# A nanobody against a Bacillota spore coat protein

Target, a spore coat protein from Bacillota: MEQKNANLSERELMMDMLNSQKQLMSLYSLDLSEAACPKLRNTLGSLFSDVSNDQYKLWDLMNRKGYYPVDQAEKQKLDQAKQKAQQMKPTVN

Starting nanobody, numbered sequentially rather than by an antibody scheme: EVQLVESGGGLVQAGESLRLSCAASGSISNIIMMGWYRQPPGKQREGVAAIDRYLLAVYAESVKGRFAISKANAKNTVYLQMNSLRPEDTAVYYCKVLQTDGEYWGQGTQVTVSS

The two are predicted to dock like this:
């Protein structure tokens, strides 16, 4: 099954962009916490929000393209969490 | 509803340079990311480089140090400067735009690098 390799470098490129946007958000967050000027604080907050929205839309596109496939170990963790949640709730037919 | 026009492709010798451009037009709104992808002969499409509205750029490992992406925000145009070209860079190069309403692709431009 090698057709999955078709999107690996696109997935990697988009992941790199997501990570770069995280770093930019971290920088704006730090700059905001150090800013004393109300206008500068408002500008930095707006920039942080804009990058956050862009990152979500990029993530959403990646998710819709299936670039976040559940690997086997992650699937096992998810299945175990579902089993625990069902054991804590009444069974609904 | 967004049209992308790529240009700058062609036939070159190994070690030479090319500059691709891609202009976006039509129903332009909030472009989140523009980028370049390529499809080598007999292979599947792969990512090359991308740049966002804040000019953060990312590159595939195989092109780092040789290719440079840039963006003219006022023109909604993205460029790919390709230096030190190798035969394995031969591919159809596609421009992509991610906008809030979706993903748009260009028709592609052929880049052929002979040894």
């Amino acid at each position: 099954m090698e057709q999955k390799n078709a999107n690996l470098s696109e997935r990697e490129l988009m992941m790199d962009m997501l990570n770069s946007q995280k770093q930019l958000m971290s920088l704006y967050s730090l700059d905001l916490s150090e800013a004393a000027c109300p206008k500068l604080r408002n500008t930095l907050g707006s920039l942080f929000s804009d990058v956050s929205n862009d990152q979500y839309k990029l993530w959403d596109l990646m998710n819709r393209k299936g670039y976040y496939p559940v690997d086997q170990a992650e699937k096992q963790k998810l299945d175990q969490a579902k089993q625990k949640a069902q054991q804590m709730k009444p069974t609904v037919n | 509803e967004v049209q992308l026009v790529e240009s700058g492709g062609g036939l070159v010798q190994a070690g030479e340079s090319l500059r691709l451009s891609c202009a976006a037009s039509g129903s332009i709104s909030n472009i989140i990311m523009m980028g370049w992808y390529r499809q080598p002969p007999g292979k599947q499409r792969e990512g090359v480089a991308a740049i966002d509205r804040y000019l953060l750029a990312v590159y595939a490992e195989s092109v780092k140090g040789r290719f440079a992406i840039s963006k003219a925000n006022a023109k909604n145009t993205v460029y790919l400067q390709m230096n030190s070209l190798r035969p394995e860079d031969t591919a159809v190069y596609y421009c992509k735009v991610l906008q809030t309403d979706g993903e748009y692709w260009g028709q592609g431009t052929q880049v052929t690098v002979s040894s």

All structures and effects on binding described here are computed predictions, not laboratory measurements.

## CDR2 and the edge of CDR3

Q: Binder L56 rests against target S20, Q21 and L24, while binder E103 forms a salt bridge with target K65 and lies near the like-charged E10. What does L56H+E103I do?

A: Predicted affinity decreases, and the starting design remains the parent. The variant has no reliably modelled position. Losing either a nonpolar contact or a salt bridge could be responsible.

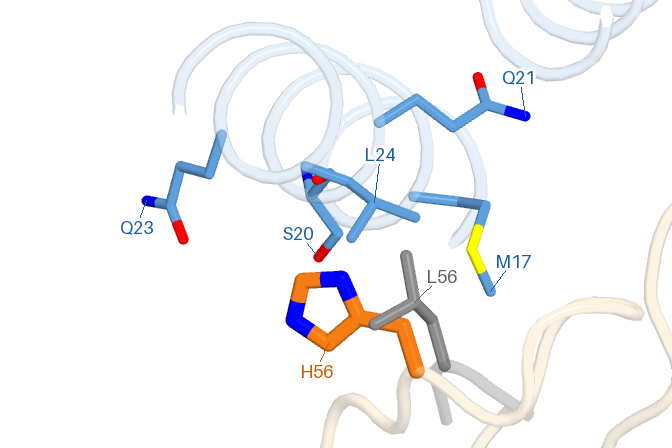
L56H near target S20, Q21 and L24, with the old side chain in gray, the new one in orange and target residues in blue. The close-ups each come from a single predicted structure, whose polar contacts are dashed; some don't hold up in repeat predictions, and the text doesn't count them.

Q: Binder A50 touches target L13. What happens with A50Y?

A: The predicted gain is large, and this variant becomes the parent. Y50 reaches target M14 as well as L13, and binder Y37 trades its L13 contact for a hydrogen bond to target E10. The ring probably fills space that alanine leaves empty.

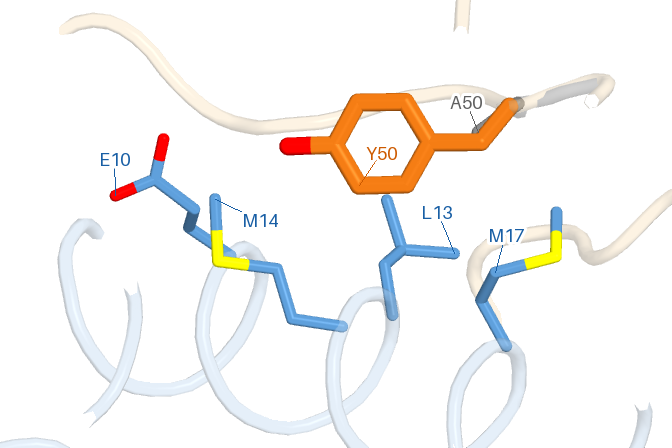
A50Y beside target E10, L13, M14 and M17.

Q: How does L56F alone fare at the patch formed by target S20, Q21 and L24?

A: It brings a predicted loss and is dropped. F56 keeps only L24, binder D52 loses its hydrogen bond to target Q21, and binder M33 leaves target M17. A rigid ring seems to fit less well than leucine.

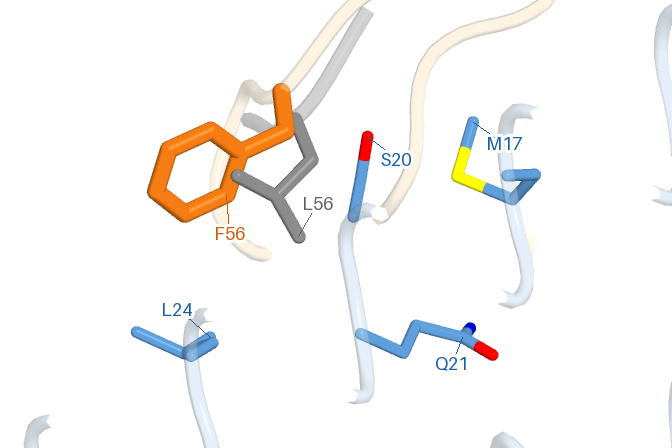
L56F with target M17, S20, Q21 and L24.

Q: Binder Y50 covers target L13 and M14. Binder Y54 contacts target L24, D50 and V51 and hydrogen-bonds to the V51 backbone. What follows from Y50A+Y54R?

A: Predicted affinity decreases, so the parent stays. R54 forms salt bridges with target D50 and D54 but gives up L24 and the backbone bond, while A50 loses M14. Undoing the earlier gain could explain the loss, leaving arginine's effect uncertain.

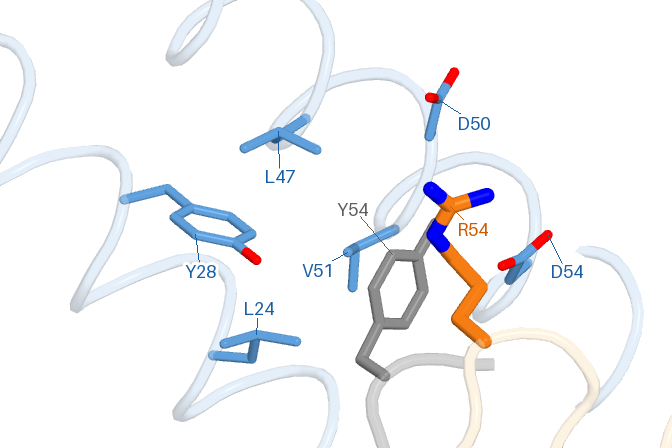
Y54R among target L24, D50, V51 and D54.

Q: Binder D52 lies against target M17 and hydrogen-bonds to Q21, and binder Y54 spans target L24, D50 and V51. What about D52H+Y54V?

A: The result is a predicted loss, and neither substitution is kept. H52 retains the old contacts and adds a hydrogen bond to target D54, but V54 touches only V51. Valine's short reach is a plausible cause, though it is not tested alone.

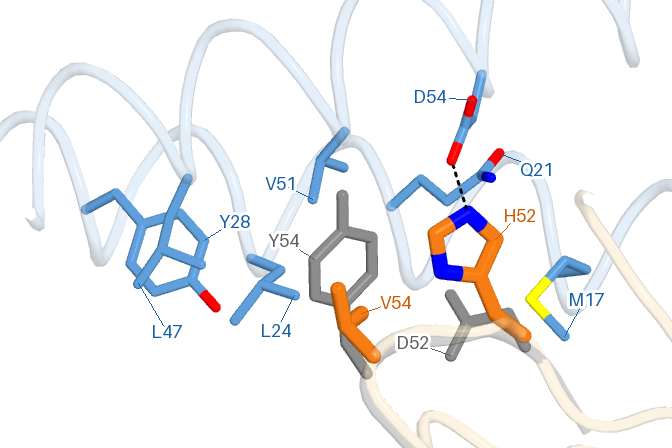
D52H+Y54V near target M17, Q21, L24, V51 and D54.

## Around target L13, M17 and L61

Q: Binder Y50 meets target L13 and M14, and binder E103 touches target L61 while pairing with K65. What does Y50I+E103W do?

A: Predicted affinity decreases sharply, and the parent stands. The binder cannot be placed with confidence. An aromatic ring and a salt-bridging acid disappear together, so either may matter.

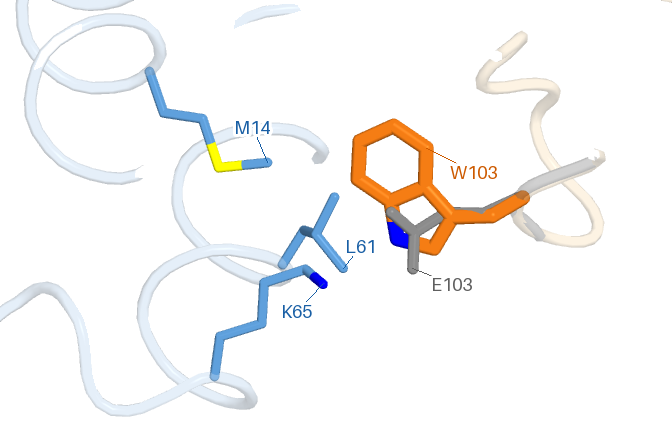
E103W, laid onto the parent's pose, near target M14, L61 and K65.

Q: Binder V58 sits among target L13, D16 and M17. What is the effect of V58F?

A: A large predicted loss rules it out. No dependable pose emerges, possibly because phenylalanine is too bulky for a space that valine already fills.

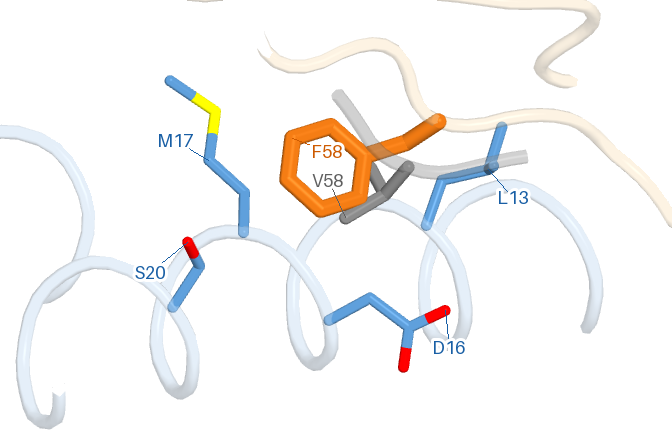
V58F beside target L13, D16, M17 and S20.

Q: Binder M33 contacts target M17 and L58, and binder Y54 hydrogen-bonds to the backbone of target V51. How does M33S+Y54F compare?

A: Predicted affinity decreases greatly, leaving the parent in place. S33 makes no consistent contact. F54 still meets target L24, D50 and V51 but lacks the hydroxyl for the backbone bond, and binder D52 loses its bond to target Q21. Lost packing and lost hydrogen bonds may both contribute.

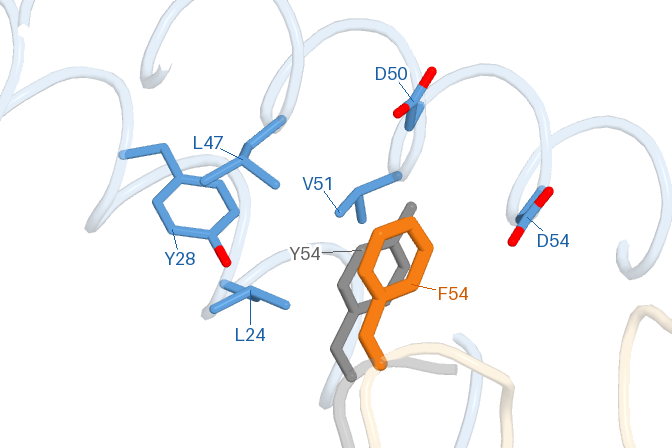
Y54F among target L24, D50, V51 and D54.

Q: Binder I51 only grazes target M17, while binder E103 contacts target L61 and K65. What comes of I51Y+E103W?

A: The predicted loss is large, and the variant is discarded. Its placement is uncertain. Tryptophan cannot form the K65 salt bridge, but tyrosine might also disturb the binder's own packing.

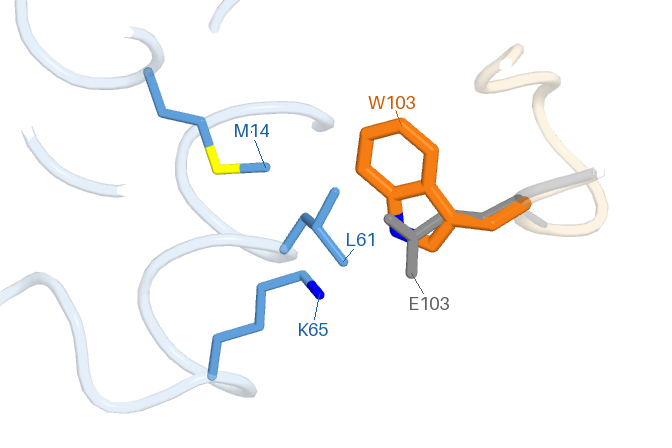
E103W from I51Y+E103W, overlaid on the parent's pose, with target M14, L61 and K65.

Q: Binder Y50 lies across target L13 and M14. What does Y50N change?

A: Predicted affinity decreases steeply, so tyrosine stays. N50 touches only L13. Binder Y37 also loses its bond to target E10, and binder M33 and L56 lose target M17 and Q21, respectively. A small polar amide is probably a poor match for this largely nonpolar patch.

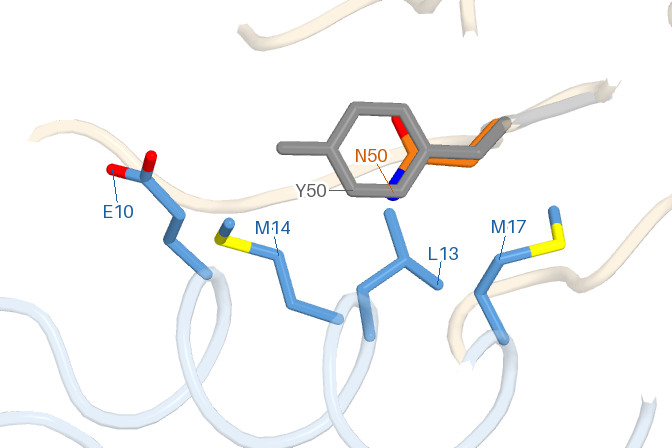
Y50N with target E10, L13, M14 and M17.

Q: Binder D52 meets target M17 and hydrogen-bonds to Q21, and binder L56 contacts target S20, Q21 and L24. What happens with D52M+L56Y?

A: There is a large predicted loss, and the parent is retained. M52 touches M17 and Q21 without the hydrogen bond, and Y56 finds no lasting contact. The binder shifts, breaking the bonds from its Y37 and G47 to target E10 and S9. As with F56, a ring may fit badly, though M52 could share the blame.

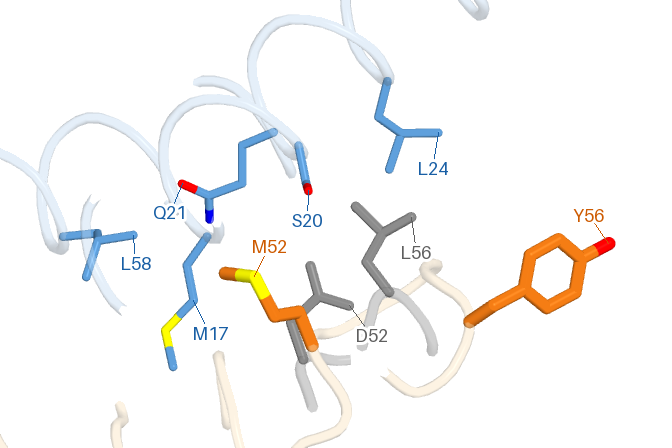
D52M+L56Y near target M17, S20, Q21 and L24.

## The surface around target D54 and K57

Q: Binder R53 forms a salt bridge with target D54, while binder T100 has no persistent contact in this parent. What does R53K+T100I do?

A: Predicted affinity increases, making this the new parent. K53 keeps the salt bridge. I100 leans against target K57 and makes a backbone hydrogen bond to R64, and binder M33 and I32 gain target M14 and L58, respectively. Isoleucine may suit the nonpolar stem of K57, but neither substitution can be credited alone.

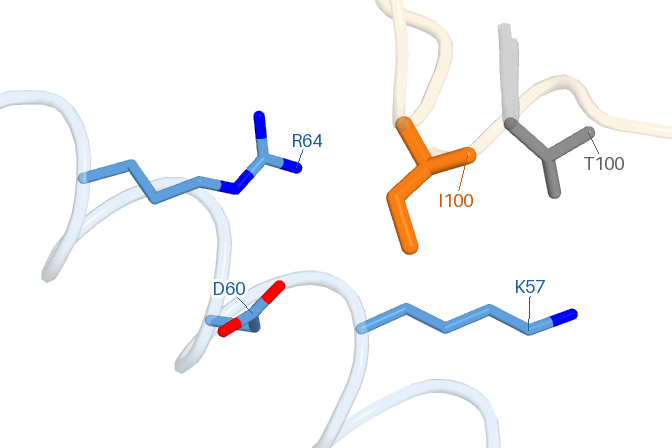
T100I near target K57, D60 and R64, with the old binder laid onto the new pose.

Q: Binder D52 still contacts target M17 and Q21. Binder Y54 now touches target L24, V51 and D54, hydrogen-bonding to D54 and the D50 and V51 backbone. How does D52R+Y54R fare?

A: Predicted affinity decreases heavily, and both substitutions are dropped. The model finds no convincing arrangement. Despite the target's nearby acids, long cations flanking binder K53 may crowd and repel one another.

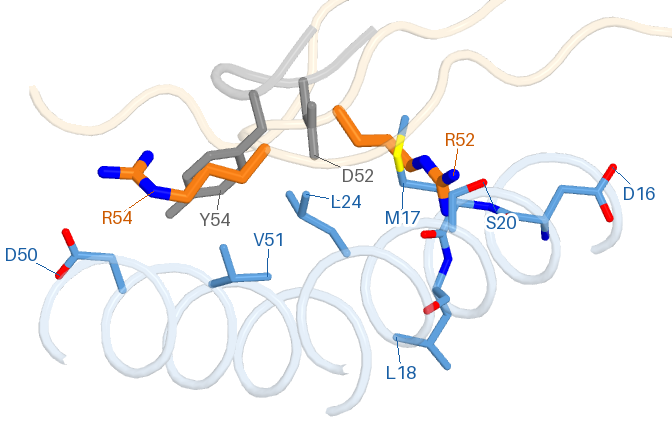
D52R+Y54R, placed on the parent's pose, near target M17, L24, D50 and V51.

Q: Binder M33 reaches target M14, M17 and L58, and binder D52 meets target M17 and Q21. What about M33N+D52G?

A: The parent stays, as the predicted loss is large. No trustworthy pose is found. Replacing a nonpolar side chain and removing a hydrogen-bonding one could each weaken the middle of the interface.

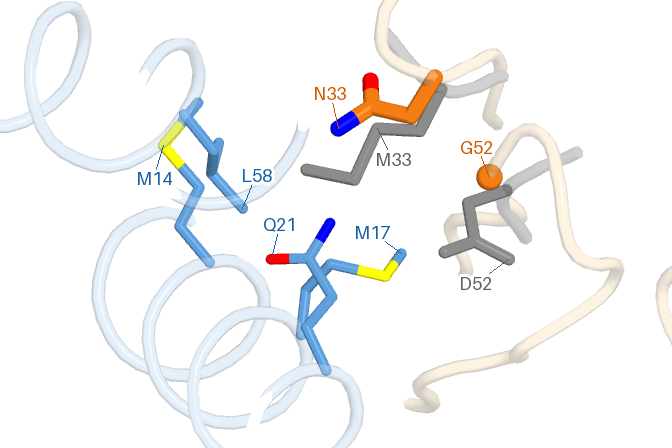
M33N+D52G with target M14, M17, Q21 and L58.

## CDR contacts along the target's helices

Q: In this parent, binder Y50 touches target L13 and hydrogen-bonds to E10. What does Y50A do alone?

A: Predicted affinity decreases, and tyrosine is kept. A50 loses those contacts and merely brushes target M17, supporting the inference that this site benefits from a ring.

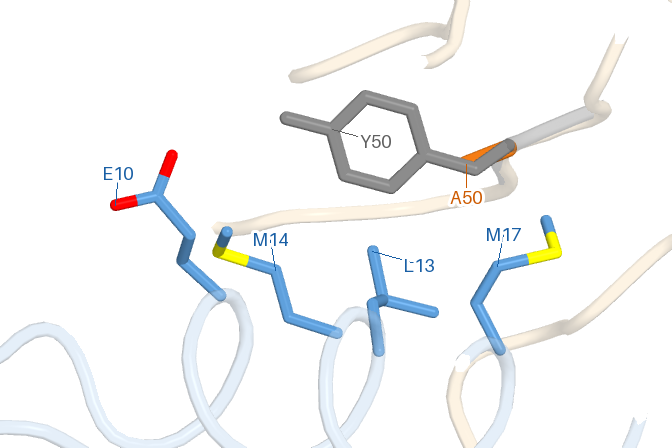
Y50A beside target E10, L13, M14 and M17.

Q: Binder I32 rests on target K57 and L58, while binder D101 scarcely reaches target R64. What follows from I32A+D101Y?

A: Predicted affinity is essentially unchanged, and the parent is kept. A32 has no stable contact, and Y101 only skims R64. Both positions may be peripheral, unless their effects cancel.

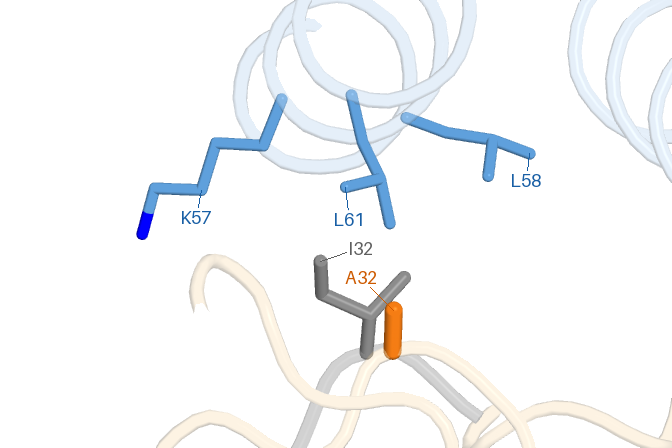
I32A near target K57, L58 and L61.

Q: Binder Y54 touches target L24 and hydrogen-bonds to D50, V51 and D54. Binder Y59 lightly contacts target L13 and D16. How does Y54E+Y59R compare?

A: A predicted loss leaves the parent unchanged. E54 keeps contact with L24 and V51 but loses the hydrogen bonds and puts negative charge beside target D54. R59 remains marginal, so glutamate is the likelier cause, though it is not isolated.

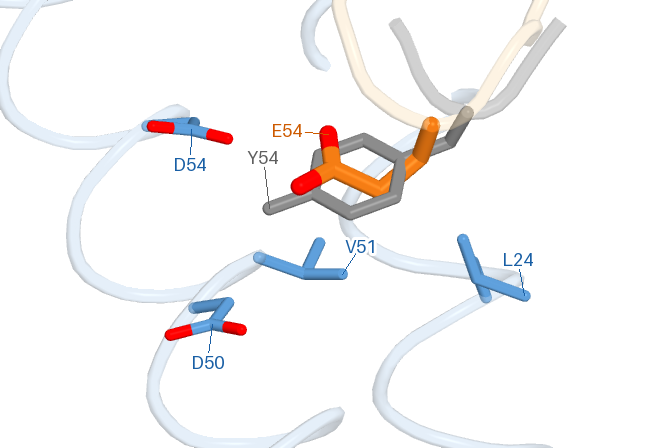
Y54E among target L24, D50, V51 and D54.

Q: Binder L98 contacts target M14 and L61, and binder E103 pairs with target K65 near E10. What does L98V+E103D do?

A: Predicted affinity holds about level, and the variant is not adopted. D103 preserves the salt bridge and remains near E10, while V98 only just reaches M14 and L61. The contacts do not explain why this thinner packing is tolerated.

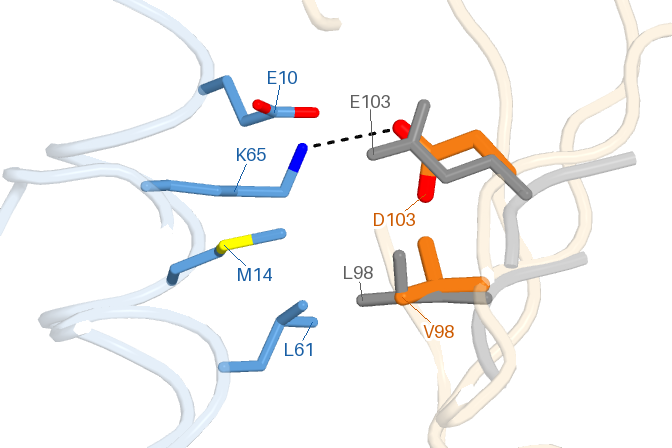
L98V+E103D with target E10, M14, L61 and K65.

Q: Binder Y50 touches target L13 and hydrogen-bonds to E10, and binder L98 meets target M14 and L61. What happens with Y50F+L98F?

A: This gives a predicted gain and becomes the parent. F50 keeps L13 and lies against E10 without the hydrogen bond. F98 adds E10 to leucine's contacts, while binder M33 loses target M17. The rings may cover this region more fully, but their separate contributions are unknown.

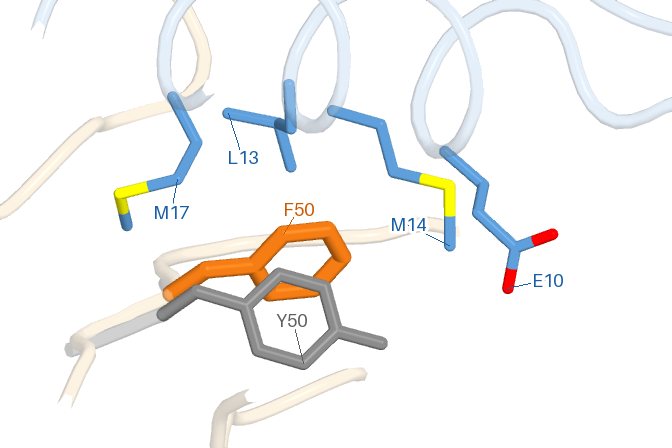
Y50F beside target E10, L13, M14 and M17.

## What the target wants from a binder

The best design carries A50F+R53K+L98F+T100I, with a large predicted gain over the start and a confidently modelled interface.

Final nanobody: EVQLVESGGGLVQAGESLRLSCAASGSISNIIMMGWYRQPPGKQREGVAFIDKYLLAVYAESVKGRFAISKANAKNTVYLQMNSLRPEDTAVYYCKVFQIDGEYWGQGTQVTVSS

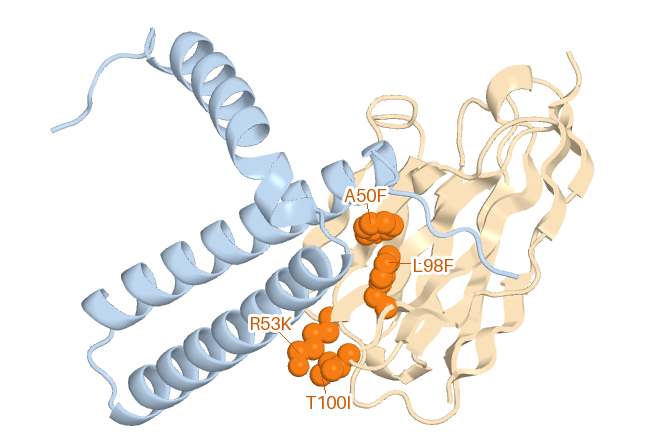
The final complex, with the target in pale blue, the binder in pale orange and side chains that differ from the start as orange spheres.

The predictions favor an aromatic ring at binder position 50, against target L13 and E10. Alanine and asparagine do worse, and the tyrosine hydroxyl appears dispensable, at least alongside F98. Nearby, they favor compact aliphatic side chains, with binder L56 against target S20, Q21 and L24 and binder V58 against target L13, D16 and M17. Rings at either position are best avoided.

Evidence elsewhere comes from paired substitutions and is less certain. It favors binder M33 against target M14 and L58, F98 against M14 and L61, and I100 against K57. Among polar contacts, it supports binder D52 bonding to target Q21, a cation at binder 53 for target D54, and an acid at binder 103 for target K65. Binder Y54 combines packing with hydrogen bonds, and every variant replacing it shows a predicted loss. Binder Y37, G47 and K96 hold target S9 and E10 in the final model but are never varied.

Overall, the predictions favor filling the space beside the target's nonpolar helical face while preserving these polar contacts, and they disfavor variants with small polar residues at binder 33, charges at 54 or nonpolar residues at 103.